The target is a DUF5666 domain-containing protein from a Verrucomicrobiota bacterium. The site of interest is a patch of strands and adjoining loop residues, where acidic side chains lie beside small nonpolar ones.

Target sequence: MTTRALIFASAFCLTTLAFAQPTTNSPDPAAGAEMTGTIKEYTAGSALVLETLAPSEPVQFKLSKNVTYADKDGKTIEAAGLTMNQKVRVHYTKVGGDNVADKVTLIGN

Starting binder, a nanobody (VHH): DVQLQASGGGSVQAGGSLRLSCVASQNISSFFVMGWYRQVPGSQRERVALIYRGGTSYAGSVEGRFTISRDNAKNSIYLQMNNLKPEDSAVYYCRAFTFSSYWGQGTQVTVSS

Modelled complex:
């Protein structure tokens, strides 16, 4: 019978037992992903909608309660610093089918 | 349990116009985004037009010819399609977005040269 539920290591598709994951250019699905796009909807503390370029699709994010914001120089800014049509990079994880953003970085107009 | 019903497809000669309608079963102000996609057999659905609270977005191939609009009182969005070309022939689908997405039934558009 399958014992799939008892793998201690994270579900990394390419690694053996994970005592420590090597740092690579490949994103780790469990550690999160990044996406860039233009802000099309924004509700502080709640939701962010981007339109990406390739593919050109709306992508919805729930904002983590611990979400942080940064300007293009990496300086922390407040949630009120985001406005429509700004370009951003979003770090997020998938939780129960939802994209949950924990960092939003302005990258320019 | 969101229901989207698209209509207004048909046959038209190149250069003609059609207007598509999509009626939602609930208040459309609850969606972040609504829009139109189209599909030619053997291909994936492609974005045609989207409408957000703050604006619209179009595929480059339809910009200037198609206009998406919204009527909250009728729980509807529309796609006005002008100067139709044979390459616009497809099944057109309405889509609505929250943290999930919902699709309507397709409506066929056929443009003959």
């Amino acid at each position: 019978m399958t014992t799939r539920a008892l793998i201690f290591a994270s579900a990394f598709c390419l690694t053996t037992l994970a005592f420590a994951q090597p740092t690579t250019n490949s994103p780790d699905p469990a550690a999160g992903a990044e996406m860039t796009g233009t802000i099309k909807e924004y509700t502080a503390g709640s939701a962010l909608v981007l339109e990406t370029l390739a593919p050109s699709e709306p992508v919805q994010f729930k904002l983590s309660k611990n979400v942080t914001y940064a300007d293009k120089d990496g300086k922390t800014i407040e949630a009120a610093g985001l406005t429509m049509n700004q370009k951003v990079r979003v770090h997020y994880t998938k939780v129960g089918g939802d994209n949950v953003a924990d960092k939003v970085t302005l990258i320019g107009n | 349990d969101v229901q989207l019903q698209a209509s207004g497809g048909g046959s038209v000669q190149a250069g003609g116009s059609l207007r598509l309608s999509c009626v939602a079963s609930q208040n459309i102000s609850s969606f972040f985004v609504m829009g139109w996609y189209r599909q030619v057999p053997g291909s994936q659905r492609e974005r045609v037009a989207l409408i957000y609270r703050g604006g619209t977005s179009y595929a480059g191939s339809v910009e200037g010819r198609f206009t998406i609009s919204r009527d909250n009182a009728k729980n509807s969005i529309y796609l006005q399609m002008n100067n139709l070309k044979p390459e616009d022939s497809a099944v057109y689908y309405c889509r609505a977005f929250t943290f999930s997405s919902y699709w309507g039934q397709g409506t066929q558009v056929t443009v003959s040269s």

Numbering runs sequentially along each chain and follows no antibody scheme. Every structure and outcome here is computed, and none has been confirmed by experiment.

At the start, the binder's CDR1 loop lies over target A47, V49, P58 and Q60. CDR2 meets target K40, E41, E51 and P58, while CDR3 runs from target E57 to K62. Binder framework residues Y37 and R47 reach the target loop carrying S56 and E57. Each variant is made from the best design so far, called the working design, and compared with it.

L50R, in CDR2, leaves the nanobody a weaker predicted binder. The leucine rests against target P58. Arginine keeps that contact and adds salt bridges to target E51 and E57 and hydrogen bonds to target S56. However, binder Y37 loses target E57, and binder R47 loses its salt bridge to target E51. The new charge seems to compete for partners already in use, and L50 stays.

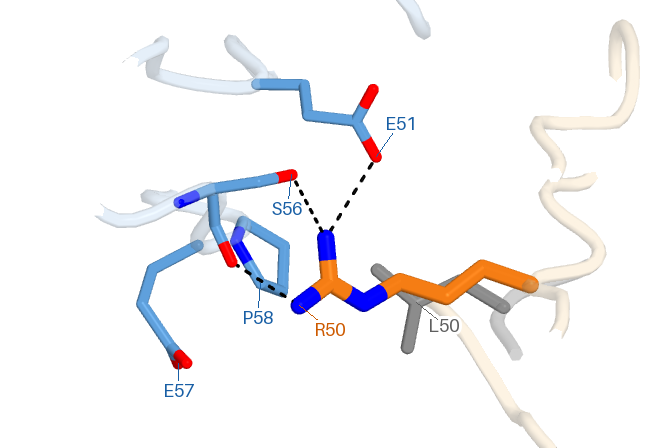
L50R beside target E51, S56, E57 and P58, with the old side chain in gray, the new one in orange and target residues in blue. Each close-up shows one of several predicted models, with close polar atoms joined by dashes; the discussion ignores those that don't recur across predictions.

Once F32Y is in CDR1, predicted affinity is about the same. The phenylalanine lies against target A47, V49 and Q60, and tyrosine keeps the V49 and Q60 contacts. Its hydroxyl gains no hydrogen bond, suggesting that the shared ring does the work. The working design retains F32.

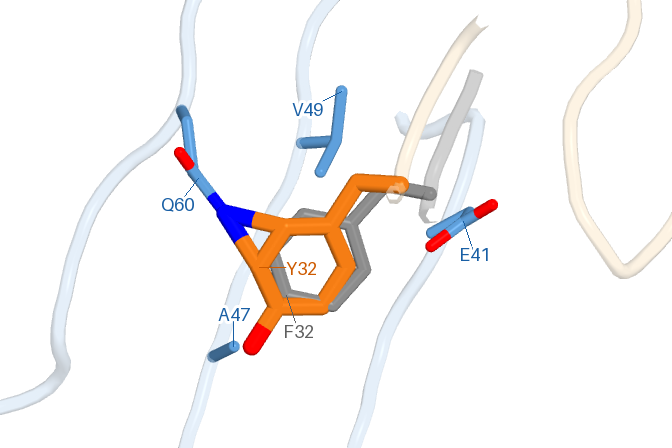
F32Y with target E41, A47, V49 and Q60.

The short version for R53K, in CDR2: better predicted binding. Arginine touches target E41, forms a salt bridge with it and hydrogen-bonds to it through the binder backbone. Lysine keeps the positive charge and everything except the salt bridge, so the contacts do not explain the gain. K53 enters the working design.

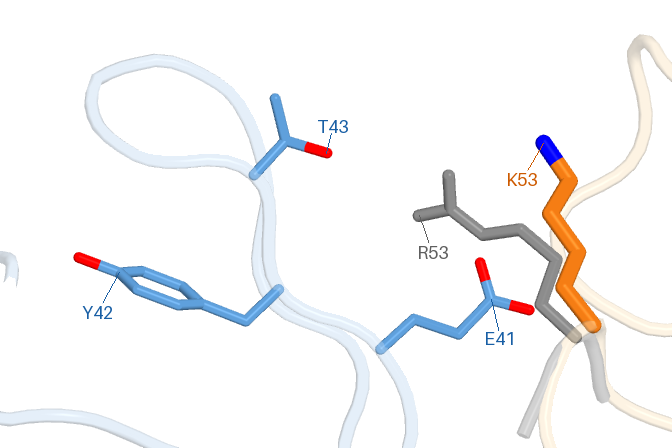
R53K with target E41, Y42 and T43.

F32L in CDR1 and S100L in CDR3 together leave a much weaker predicted binder. In the working design, F32 spans target E41, A47, V49 and Q60, whereas leucine reaches only V49 and Q60. L100 loses the serine's light touch on target Q60, and nearby binder F97 and T98 also let go of that residue. Either change could be responsible, and neither is kept.

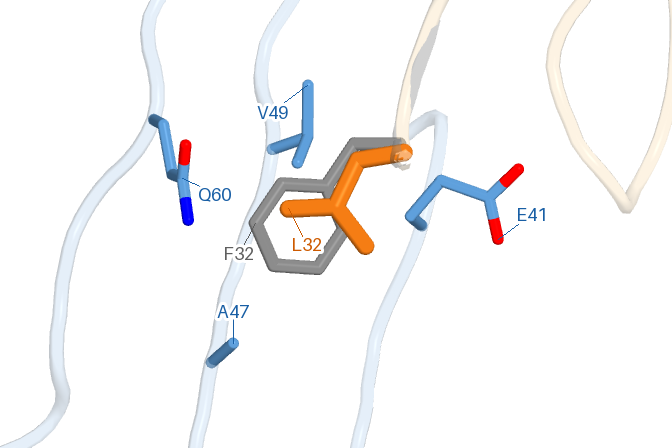
F32L with target E41, A47, V49 and Q60.

With F97T and F99S in CDR3, affinity is expected to be lower. Binder F97 covers target P58 and Q60, and F99 lies against target A47, F61 and K62. Neither small polar replacement holds a lasting contact. Lost nonpolar burial is a plausible cause, though this variant cannot divide the cost between the positions. Both changes are dropped.

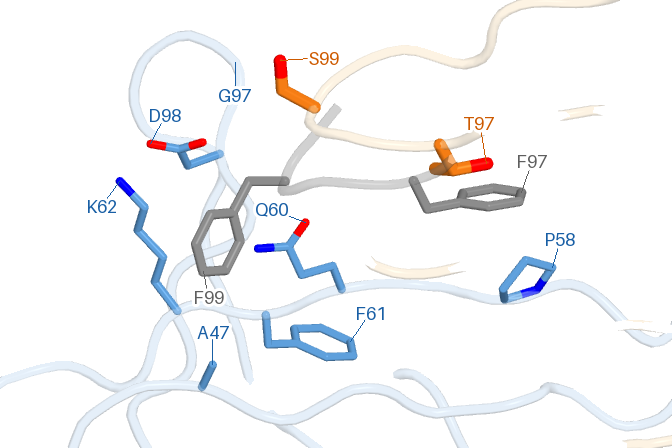
F97T and F99S with target A47, P58, Q60, F61 and K62.

For L50A, in CDR2, the prediction in brief is much worse binding. Alanine is too short to keep the leucine's contact with target P58. Binder Y52 also stops leaning on target E51, and binder F99 shifts from target A47 and F61 toward Q60. Together with L50R, this suggests that the position needs nonpolar bulk, and leucine remains.

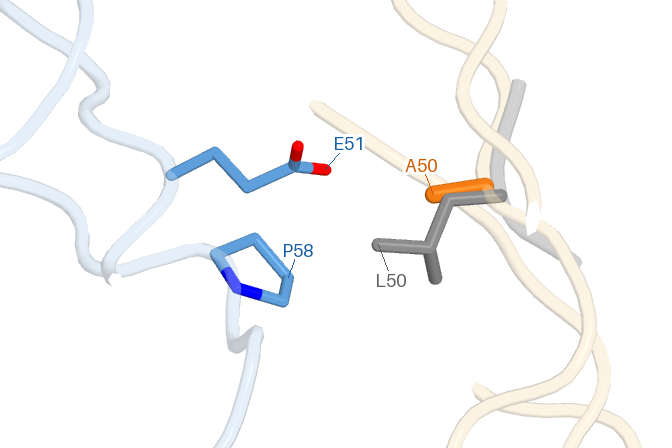
L50A with target E51 and P58.

R95P, at the start of CDR3, makes the nanobody a weaker binder in the model. The arginine's salt bridge to target E57 disappears, and proline offers no contact in its place. Binder Y37 moves its hydrogen bond from target E57 to the backbone of target S56. Proline may also strain the local backbone. The change is discarded.

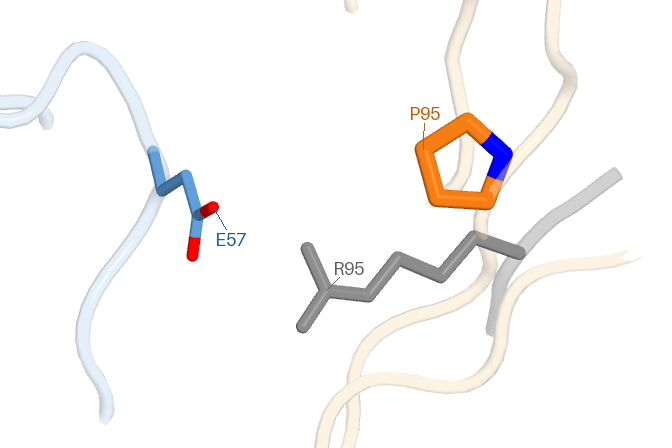
R95P with target E57.

Once T98I is in CDR3, computed affinity is far lower. The backbone of T98 hydrogen-bonds to target Q60, while isoleucine only grazes that residue, and neighboring binder F99 loses target A47 and F61. A side chain can matter even when the backbone makes the contact, probably by shaping the loop. T98 stays.

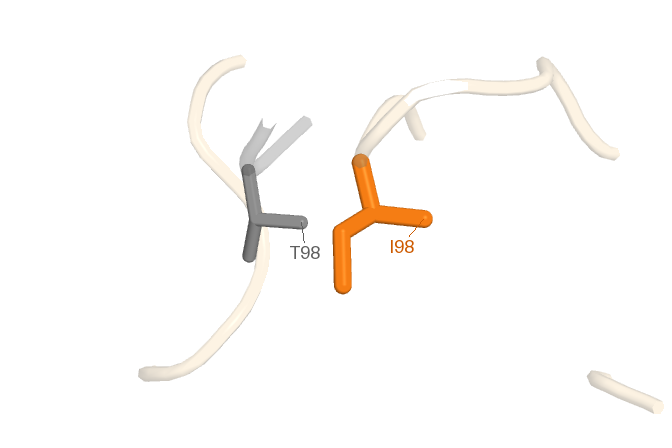
T98I, with no target residue close enough to be drawn.

The short version for F32R with V33M, both in CDR1: much worse predicted binding. R32 gains a hydrogen bond to target Q60 but gives up the ring's contacts with target E41 and A47. M33 keeps the valine's contact with target P58 and extends to V49 and Q60, while binder F97 loses target Q60. The longer side chains may crowd their neighbors, and the pair is set aside.

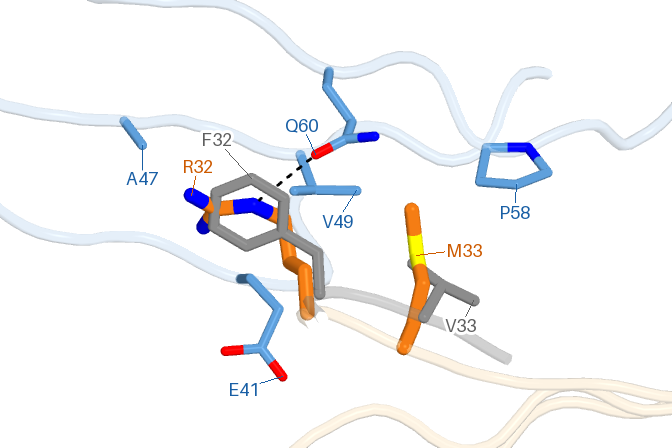
F32R and V33M with target E41, A47, V49, P58 and Q60.

R95K, in CDR3, leaves a weaker predicted binder. Lysine keeps the charge but only brushes target E57, where arginine forms a salt bridge, and binder F97 and T98 lose their hold on target Q60. Charge alone appears insufficient when the side chain fails to settle against its partner. The working design is unchanged.

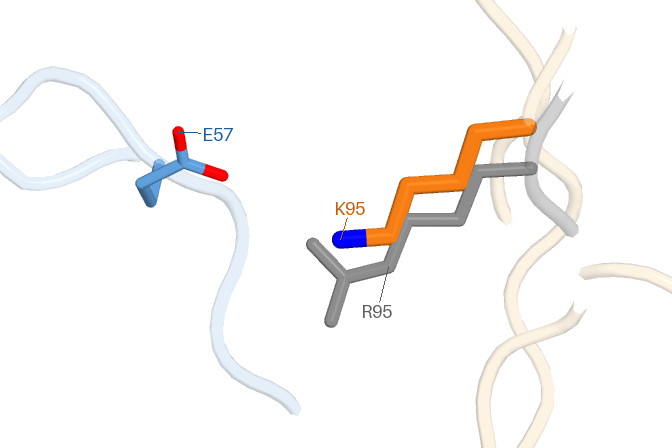
R95K with target E57.

With F97Y in CDR3, modelled affinity is lower. Tyrosine still lies against target P58 and adds a hydrogen bond to its backbone, but loses the phenylalanine's contact with target Q60. Binder F99 also leaves target F61. Accommodating the hydroxyl may shift the loop at a cost the new bond does not repay, and the change is dropped.

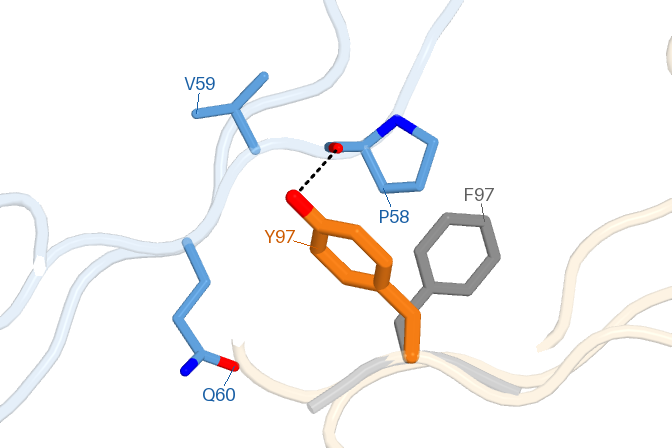
F97Y with target P58, V59 and Q60, the old binder laid onto the new pose.

For S100N, also in CDR3, the prediction comes down to worse binding. Serine only skims target Q60, and asparagine has no stable contact. Binder F97 loses target Q60 and binder F99 loses target F61, so the effect is probably passed along the loop. S100 is retained.

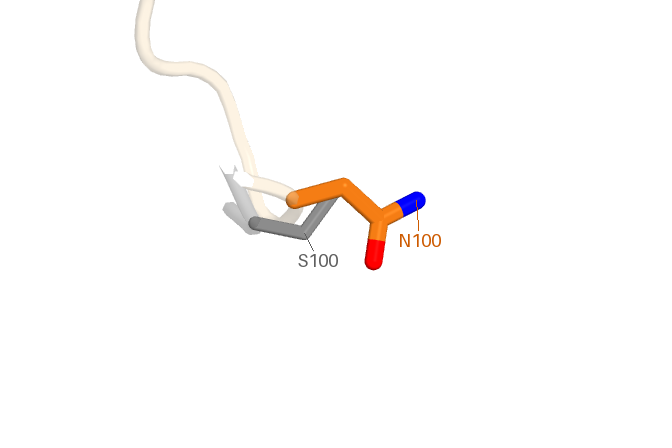
S100N, with the old binder laid onto the new pose and no target residue near enough to be drawn.

S57N, in CDR2, leaves the nanobody a far weaker predicted binder. The serine hydrogen-bonds to target E51. With asparagine, the binder cannot be placed reliably, so there are no new contacts to interpret. One possibility is that a short hydroxyl fits beside this glutamate where a larger amide cannot. Serine stays.

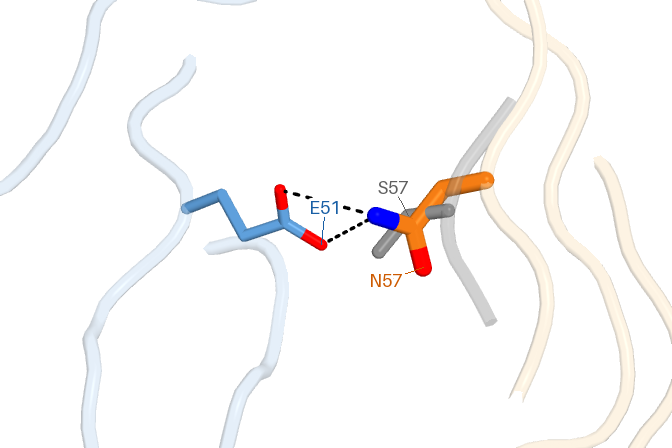
S57N with target E51.

Once R95Y and F97L are both in CDR3, predicted affinity is higher. Y95 trades the salt bridge to target E57 for close contact with E57 and P58. L97 keeps target P58 but loses Q60. In the binder framework, W103 now meets target E57, and Y37 moves its hydrogen bond to the backbone of target S56. Covering this loop may substitute for pairing with its charge, something neither proline nor lysine achieves at position 95. The credit belongs to the pair, and both changes join the working design.

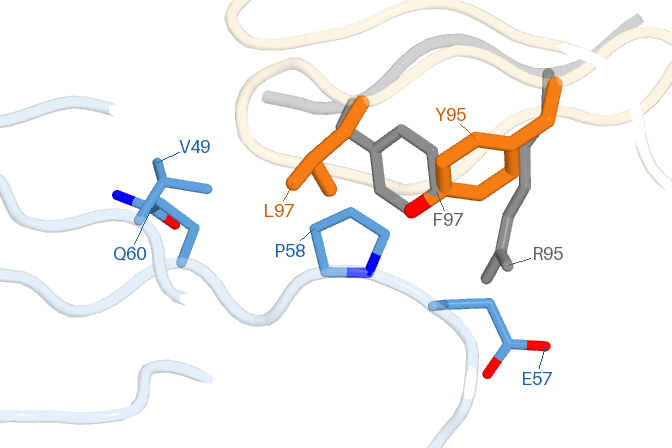
R95Y and F97L with target V49, E57, P58 and Q60.

The short version for G54R, in CDR2: little or no change in predicted binding. Glycine makes only glancing contact with target E41, and arginine adds an equally faint touch on target M84. No salt bridge forms, which suggests that the position lies at the rim of the interface. G54 remains.

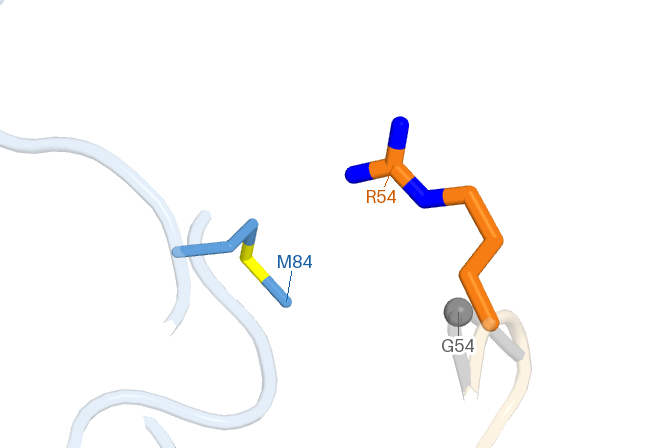
G54R with target M84.

L50F and K53E, both in CDR2, leave a much weaker binder in the model. Beforehand, L50 rests on target P58 and K53 engages target E41. Afterward, no dependable arrangement of the complex emerges. The ring may be too bulky, or the new glutamate may repel target E41, but this variant cannot separate the two. Neither is carried forward.

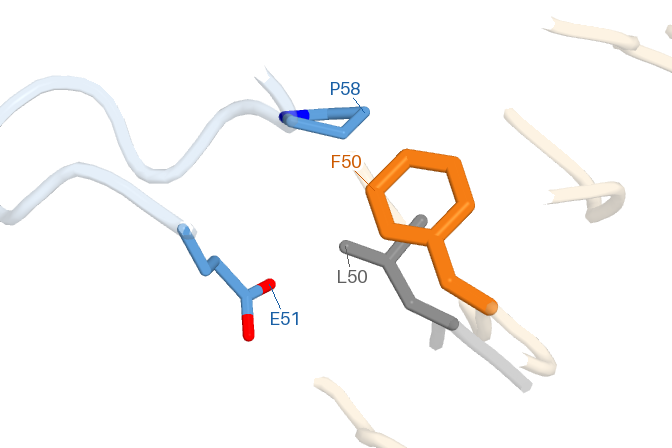
L50F with target E51 and P58.

With F99W in CDR3, affinity is expected to be higher. In the current working design, F99 has only a slight contact with target Q60. Tryptophan spreads across target A47, Q60, F61 and K62, and its backbone hydrogen-bonds to Q60. Binder L97 now reaches target Q60 too, and binder T98 regains its backbone bond there. The larger ring appears to seat the loop along the target strand, and W99 is adopted.

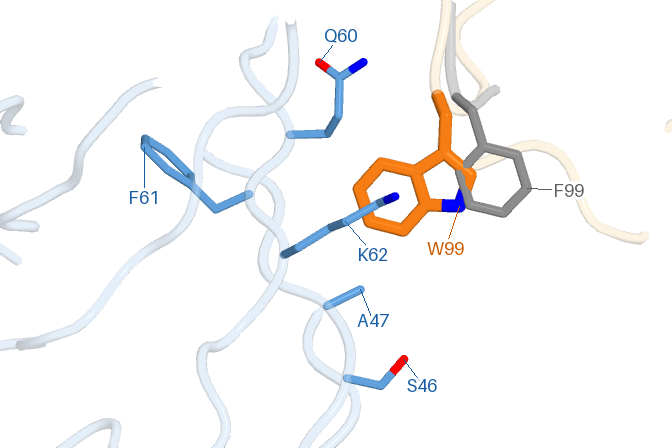
F99W with target S46, A47, Q60, F61 and K62.

For Y52H, in CDR2, the prediction in short is much worse binding. Tyrosine lies against target K40, E41 and P58 and hydrogen-bonds to target E51. Histidine holds only target K40, adding a hydrogen bond to its backbone. The smaller ring seems unable to span the site, and a new contact between binder L50 and target E51 does not make up for it. Y52 stays.

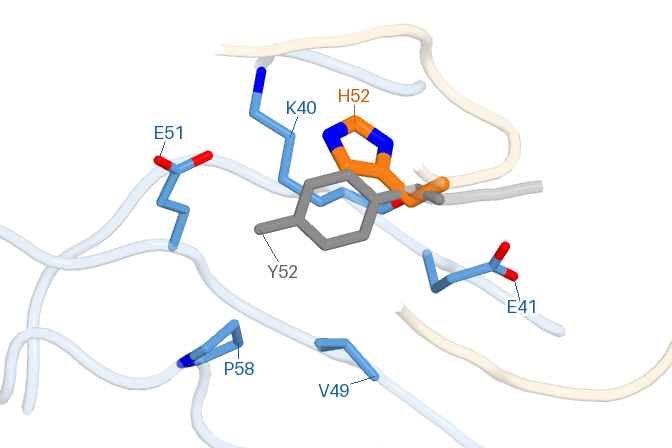
Y52H with target K40, E41, V49, E51 and P58.

The best design overall carries R53K, R95Y, F97L and F99W. It is predicted to bind far better than the starting nanobody, and its interface is modelled with confidence.

Final sequence: DVQLQASGGGSVQAGGSLRLSCVASQNISSFFVMGWYRQVPGSQRERVALIYKGGTSYAGSVEGRFTISRDNAKNSIYLQMNNLKPEDSAVYYCYALTWSSYWGQGTQVTVSS

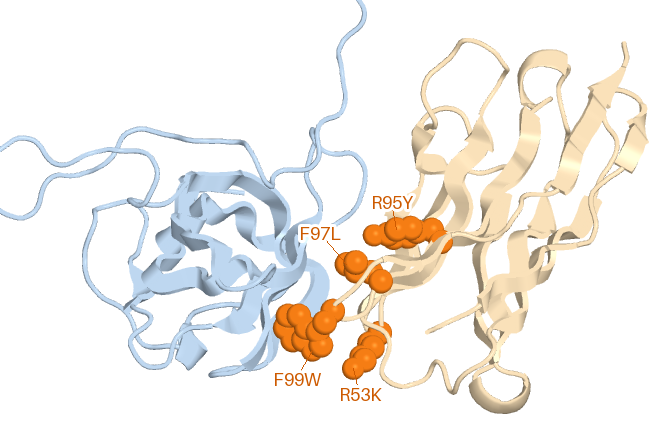
The final complex, with the target in pale blue, the binder in pale orange and the side chains that differ from the start as orange spheres.

The predictions favor a binder that surrounds target P58 with nonpolar and aromatic side chains, here V33, L50, Y52, Y95 and L97. Beside these, they favor an aromatic ring at binder position 32 over target V49 and Q60, and tryptophan at position 99 across target A47 and Q60 through K62. Threonine at binder position 98 and serine at 100 are preferred to the replacements tried, probably because they help the CDR3 backbone meet target Q60.

The favored polar contacts center on target E51, which takes hydrogen bonds from binder Y52 and S57 and a salt bridge from binder R47. Lysine at binder position 53 suits target E41, while binder Y37, Y95 and W103 cover target E57 without a salt bridge.

The predictions argue against shortening or charging binder L50, shrinking Y52, enlarging S57, or removing the salt bridge at position 95 without supplying another contact. They also caution against pursuing extra hydrogen bonds or salt bridges that displace the contacts of neighboring binder residues.